Designing a minibinder against a STAS domain-containing protein from Jatrophihabitans

The starting design was an 81-residue minibinder that laid its fourth strand alongside a strand of the target, a STAS domain-containing protein from Jatrophihabitans.

Target sequence: MAASAPHEHRPAEAVPFVGVEVATLSADHLRASLRVTGTVLPSSAPMLTSVLRTHLASGRRYLRVDLAAASVTDPEVIQTLVAARRSVSALGGMLVFDNAGPRVVDAIRRATLYVRADQLTSAS

Starting binder sequence: MSRELYSERLREGDFQADYIIYRKGDLAYLRIIMSRIDDPSMAGRREINVRYKYSGSVEALVESIKRSAERRFRAFIREQR

Structure prediction before any mutation:
Amino acid sequence: MAASAPHEHRPAEAVPFVGVEVATLSADHLRASLRVTGTVLPSSAPMLTSVLRTHLASGRRYLRVDLAAASVTDPEVIQTLVAARRSVSALGGMLVFDNAGPRVVDAIRRATLYVRADQLTSAS
Amino acid sequence: MSRELYSERLREGDFQADYIIYRKGDLAYLRIIMSRIDDPSMAGRREINVRYKYSGSVEALVESIKRSAERRFRAFIREQR
């Protein structure tokens, strides 16, 4: 039977409580595959978009982001992802989110339907 | 408004880490980018943003987060080998 450890007396130190990691798993001249781990908050979403922009600046146009280990539920963050997807499409590329939660999936679907409806109305 | 408290580049062998410690309100943040030096493929690159609760003096805060950045960099290097 293991005994409880005694209390430690330590100086005050920073305690981590929320983090996010963006890893580039593979990349070539045109494509990159990434993984996001952790909770993406409005304060950390700019880091994700900065990584995407760095890949675009390197000439990549086909970006795949795996969200299986990520928590993306904040509406502001989700709209940032939708906007990023639109920006990559405007460059002639594609940004795909793998294993996205339902809020992200719904937001992408709504954005796609809205653009199509608006384009049809303008063509009238 | 955010304020930079410290920044540094660490280098070991073929690897580097660039990090900044900054404060915004009652929170402190580490932003760290870890990669192989001069690798245009960017494969294996890690970018991390971590929030910390502020406690103690600013000097103690910075020292604690610097040690965390150094530990993360050493772990990153081990994963690359």

All structures and binding outcomes described here were computed, not measured.

Backbone hydrogen bonds joined binder G44 and R45 to target T24, binder E47 to target V22, binder N49 to target V20, and binder R51 to target F17 and V18. At one end of this pairing, binder M42 rested against target helix residues T54 and H55. At the other, binder Y52 covered the target loop from A14 to P16, with the binder's first helix close by. Each variant was compared with the parent, meaning the best design up to that point. Replacements always refer to the binder.

The first variant combined S41D and N49L. Binder S41, in a loop, had hydrogen-bonded to target R60 through backbone, while N49 had paired with target V20 and touched M47. Predicted affinity was about the same. Both backbone bonds survived, and the leucine added contact with target S44, to no evident benefit. The starting design remained the parent.

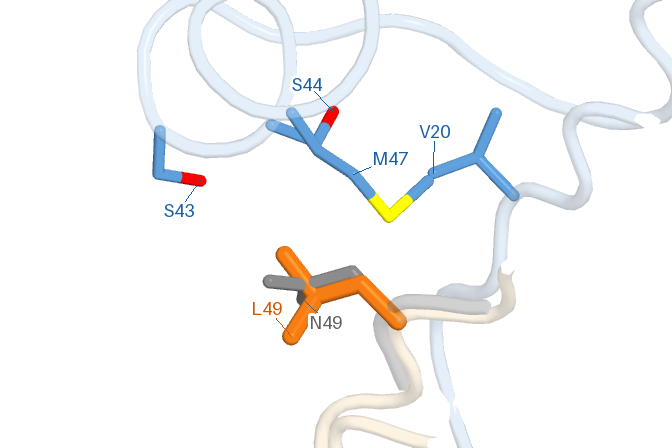
N49L near target V20, S43, S44 and M47, with the old side chain gray, the new one orange and target residues blue. Only one of the repeated predictions is pictured each time, with dashes for its possible hydrogen bonds; the text counts only contacts that most of the models share.

V50A shortened a fourth-strand side chain that had rested on target P16. This was expected to reduce affinity greatly. The binder took a different pose, with the alanine against target E21. A lone methyl group was probably too small to hold the strand in place against the proline.

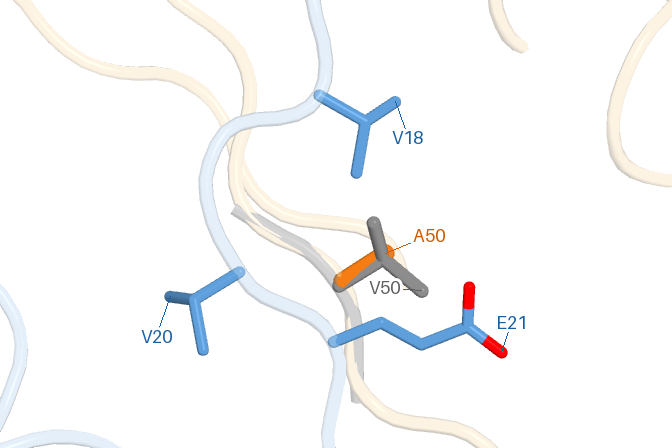
V50A with target V18, V20 and E21, the old binder laid onto the new pose.

I48F put an aromatic ring in the same strand, where isoleucine had lain against target E21. The variant was predicted to bind more weakly. Phenylalanine still touched E21, so the contacts did not explain the loss, although the larger ring may have fitted less comfortably.

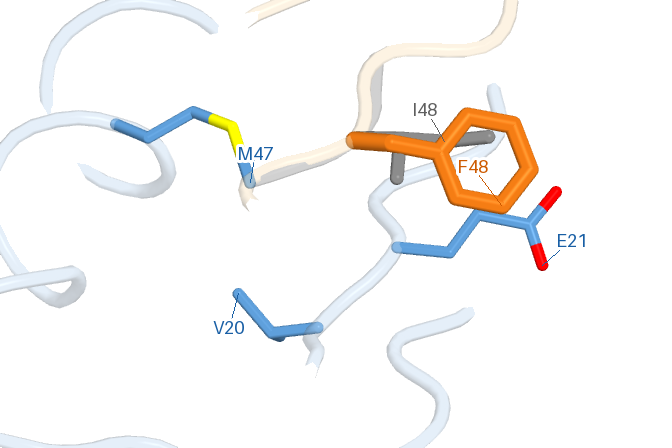
I48F with target V20, E21 and M47.

R46H replaced a strand arginine that had contacted target E21 and A23 and formed a salt bridge with E21. Predicted affinity fell sharply. The variant could not be placed reliably on the target. Histidine is shorter and mostly uncharged at neutral pH, so it probably could not stand in for arginine opposite the glutamate.

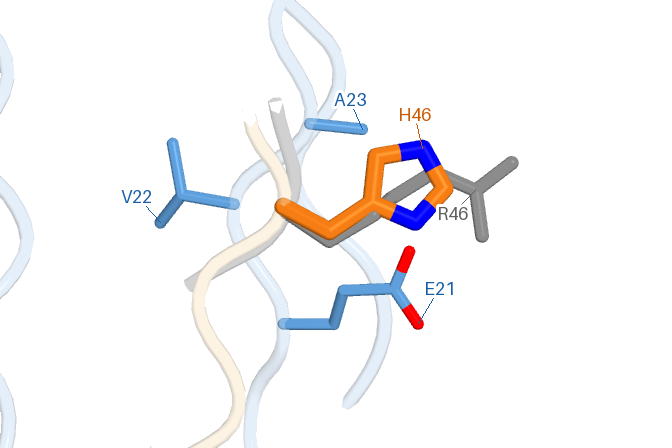
R46H with target E21, V22 and A23, the variant laid onto the earlier design's pose.

E47H and R51V came together, both in the pairing strand. Binder E47 had bonded to target V22 and touched target V51, while binder R51 had bonded to and leaned against target F17 and V18. The modelled interaction got stronger, and this variant became the parent. The backbone bonds persisted, and the histidine reached target M47 as well as target V51. The new valine kept side-chain contact with V18 alone, and binder L27 lost its contact with F17. Removing charged side chains from beside hydrophobic target residues may have been favorable, but neither replacement could be credited separately.

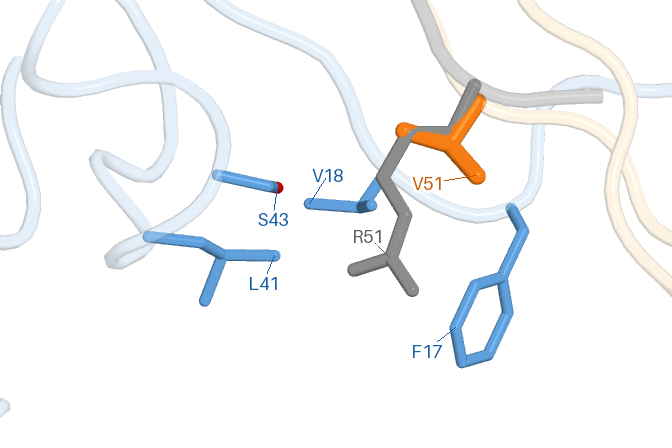
R51V with target F17, V18, L41 and S43.

The next variant carried A43Y and H47V. Binder A43, in a loop, had only grazed target T24, while H47 had bonded to target V22 and contacted target M47 and V51. The pair was expected to hurt badly. Tyrosine merely brushed target T24 and L25, valine kept the histidine's partners, and binder S41 lost its bond to target R60. These modest changes did not account for so large a loss, and either replacement could have been responsible.

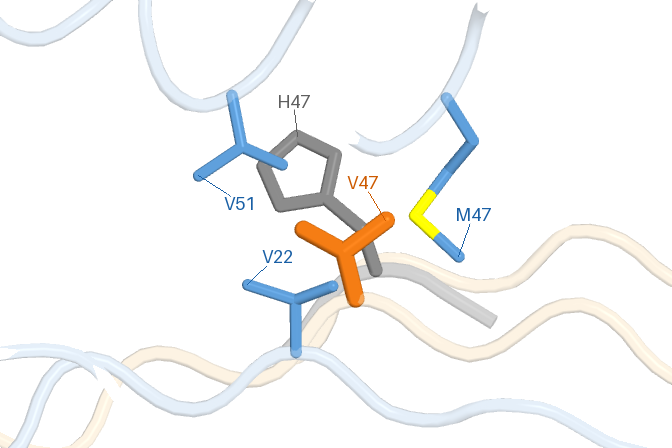
H47V with target V22, M47 and V51.

R46M was then combined with I48F. Both original residues had touched target E21, and the arginine had also made the salt bridge and contacted target A23, while lying near the like charge of target R35. This variant was predicted to bind far more weakly, and no dependable pose emerged. Methionine is long but uncharged, so the result fitted a need for the salt bridge. However, I48F had already lowered predicted affinity by itself and may have contributed.

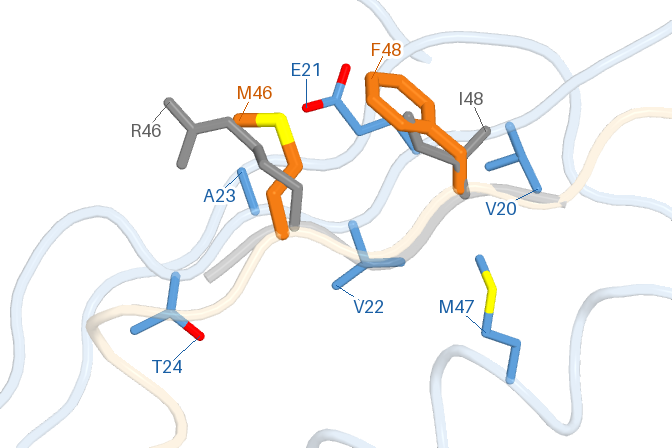
R46M and I48F with target V20 through T24 and M47, the variant laid onto the earlier design's pose.

R45E reversed the charge of a strand residue that had met target T24 through a backbone hydrogen bond. Predicted affinity hardly moved, and the parent was kept. Glutamate made the same bond, which suggested that the side chain mattered little here. Elsewhere, binder N49 gained contact with target S44, and binder S41 lost its bond to target R60, which therefore seemed dispensable.

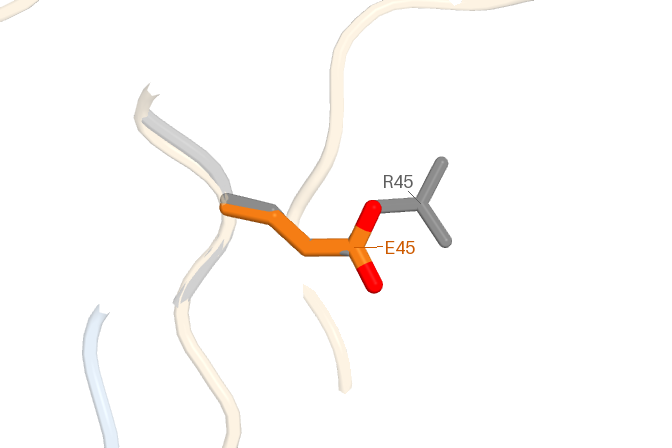
R45E, with no target residue close enough to be drawn.

Another variant joined R45P to L61K. Binder R45 had supplied that backbone bond to target T24, and L61, in the first helix, had lightly touched target A14. The modelled interaction got much weaker. The pose changed, the proline held no lasting contact, and the lysine only skimmed target A14 and F17. Proline lacks an amide hydrogen and restricts the backbone, so it plausibly disrupted the strand pairing, though a contribution from the lysine could not be excluded.

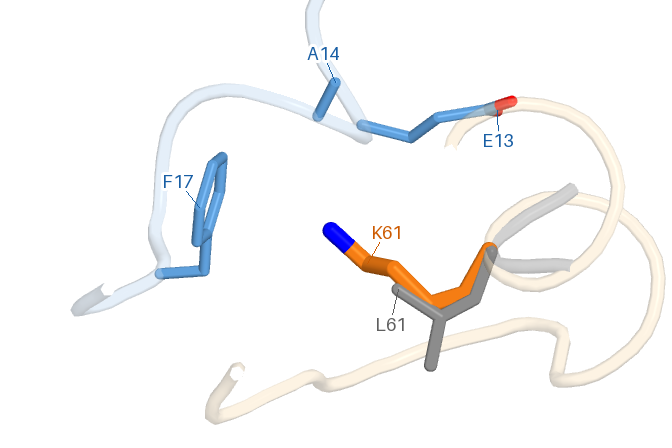
L61K with target E13, A14 and F17, the old binder laid onto the new pose.

H47I changed only the histidine that had paired with target V22 and lain against target M47 and V51. It was expected to reduce affinity. In a different pose, the isoleucine bonded to the backbone of target T24 instead. Both isoleucine and the valine tried earlier branch close to the backbone, a shape that may suit this site less well than histidine's. Hydrophobicity alone did not seem sufficient.

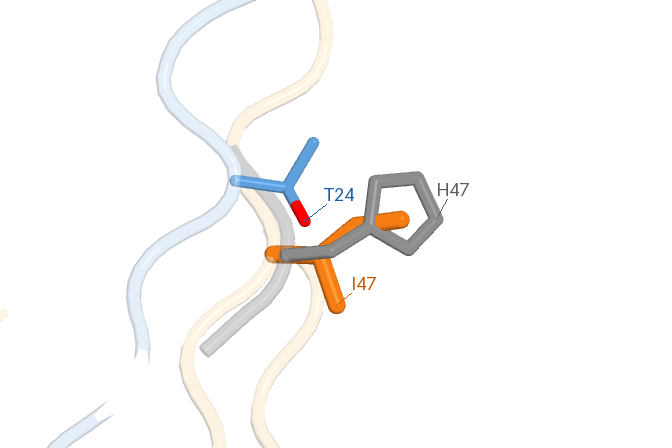
H47I with target T24, the old binder laid onto the new pose.

V50L lengthened the side chain that had rested on target P16. Predicted affinity rose, and this variant became the parent. Leucine kept P16 and also reached target G19. Around it, binder V51 gained contact with target F17, while binder S64 and S68 formed hydrogen bonds to the backbone of target A12 and to target E13, respectively. Glycine has no side chain, so leucine probably filled space that valine had left open. The order of alanine, valine and leucine supported that reading.

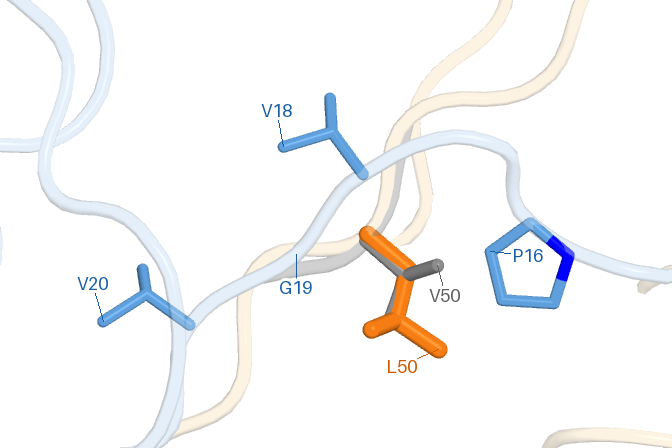
V50L with target P16, V18, G19 and V20.

On this parent, R45E was paired with S68D. Binder R45 had bonded to the backbone of target T24, and S68, in the first helix, had touched and hydrogen-bonded to target E13. The modelled interaction was essentially unchanged. The T24 bond remained, but the aspartate left E13 and only grazed target A14 and P16. Binder R67 formed a salt bridge with E13, binder S64 moved its bond from target A12 to A14, and binder M42 reached T24. These rearrangements may have offset one another.

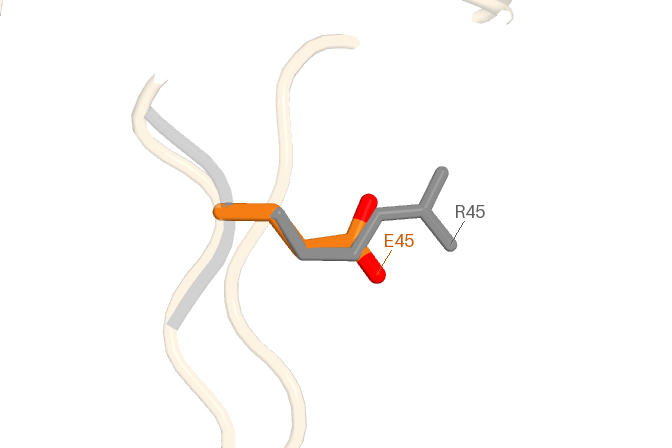
R45E, with no target residue within drawing range.

R45E was also tried alone on this parent, where the arginine still paired with target T24. It was expected neither to help nor to hurt. The backbone bond held, again suggesting indifference to charge at this position.

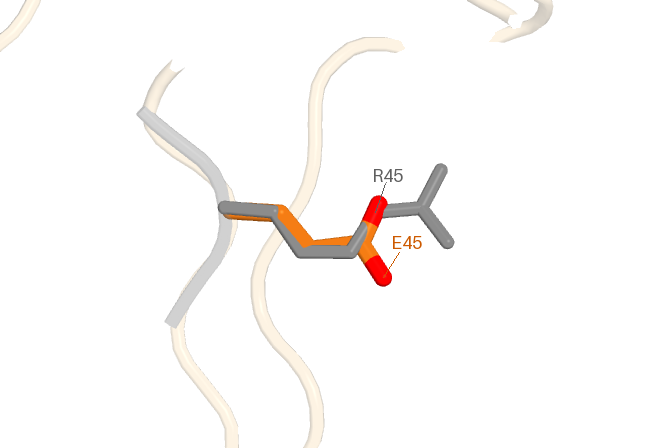
R45E, shown without target residues because none is close enough.

N49L likewise returned alone, replacing an asparagine that had bonded to target V20 and contacted target S44 and M47. Predicted affinity stayed about level. Leucine kept all these contacts, so the site appeared to accept polar and nonpolar side chains of similar size.

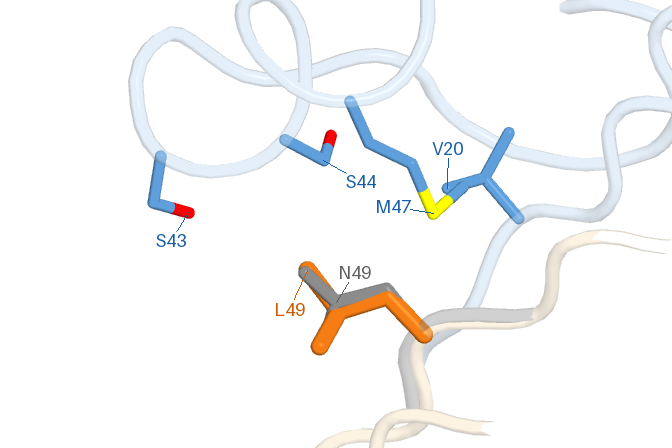
N49L with target V20, S43, S44 and M47.

R45Q and R67L were made together. Binder R45 had paired with target T24, and R67, in the first helix, had lain against target P11. The variant was predicted to bind about as tightly as the parent. Glutamine preserved the backbone bond, leucine contacted target R10 and E13 instead of P11, and binder S64 lost its bond to target A12. The helix seemed able to meet this part of the target in several comparable ways.

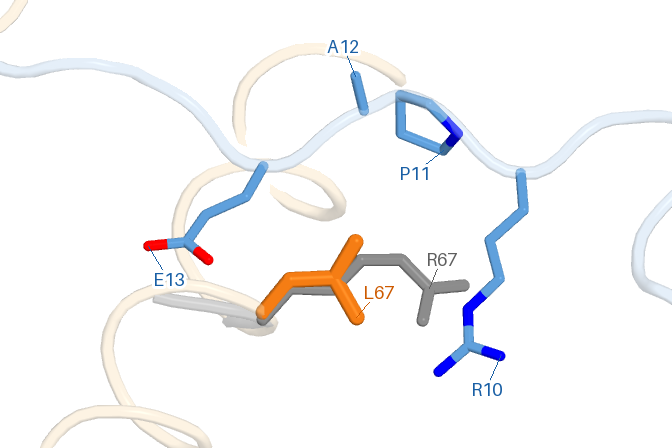
R67L with target R10, P11, A12 and E13.

L27R was combined with R45E. Binder L27, in the third strand, had touched target F17, and R45 had bonded to target T24. The modelled interaction showed no clear change, so the parent stayed. Both contacts were retained, perhaps because arginine's long hydrocarbon stem could lie against the phenylalanine ring much as leucine had.

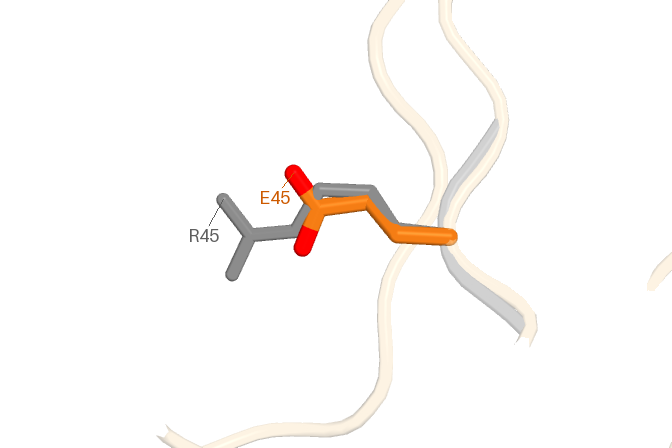
L27R's companion replacement R45E, with no target residue near enough to be drawn.

The best design overall carried E47H, V50L and R51V. It was predicted to bind far more tightly than the starting design, and its interface was modelled with confidence.

Final binder sequence: MSRELYSERLREGDFQADYIIYRKGDLAYLRIIMSRIDDPSMAGRRHINLVYKYSGSVEALVESIKRSAERRFRAFIREQR

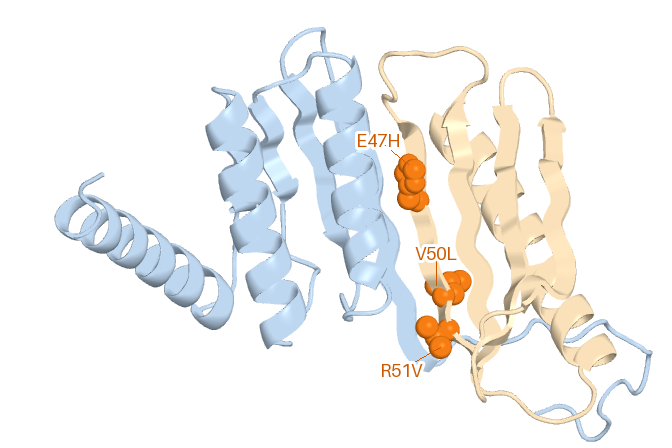
The whole final complex, with the target pale blue, the binder pale orange and the side chains that differ from the start as orange spheres.

Taken together, the predictions favored a binder strand, from G44 to V51, with unbroken backbone pairing along target F17 to T24. They favored arginine at binder position 46 for the salt bridge to target E21, isoleucine over phenylalanine at 48, and leucine at 50 to cover target P16 and G19. Histidine at 47, facing target M47 and V51, and valine at 51, against target F17 and V18, were favored as a pair. Binder M42, Y52 and K53 flanked this strand with further contacts, but were never varied.

The predictions left more freedom at binder positions 45 and 49 and, judging from paired replacements, at 27, 41, 67 and 68. They argued against shrinking position 50, giving up the arginine at 46, or placing isoleucine at 47. With less certainty, because each came with another replacement, they also argued against valine at 47, tyrosine at 43, lysine at 61 and proline within the pairing strand.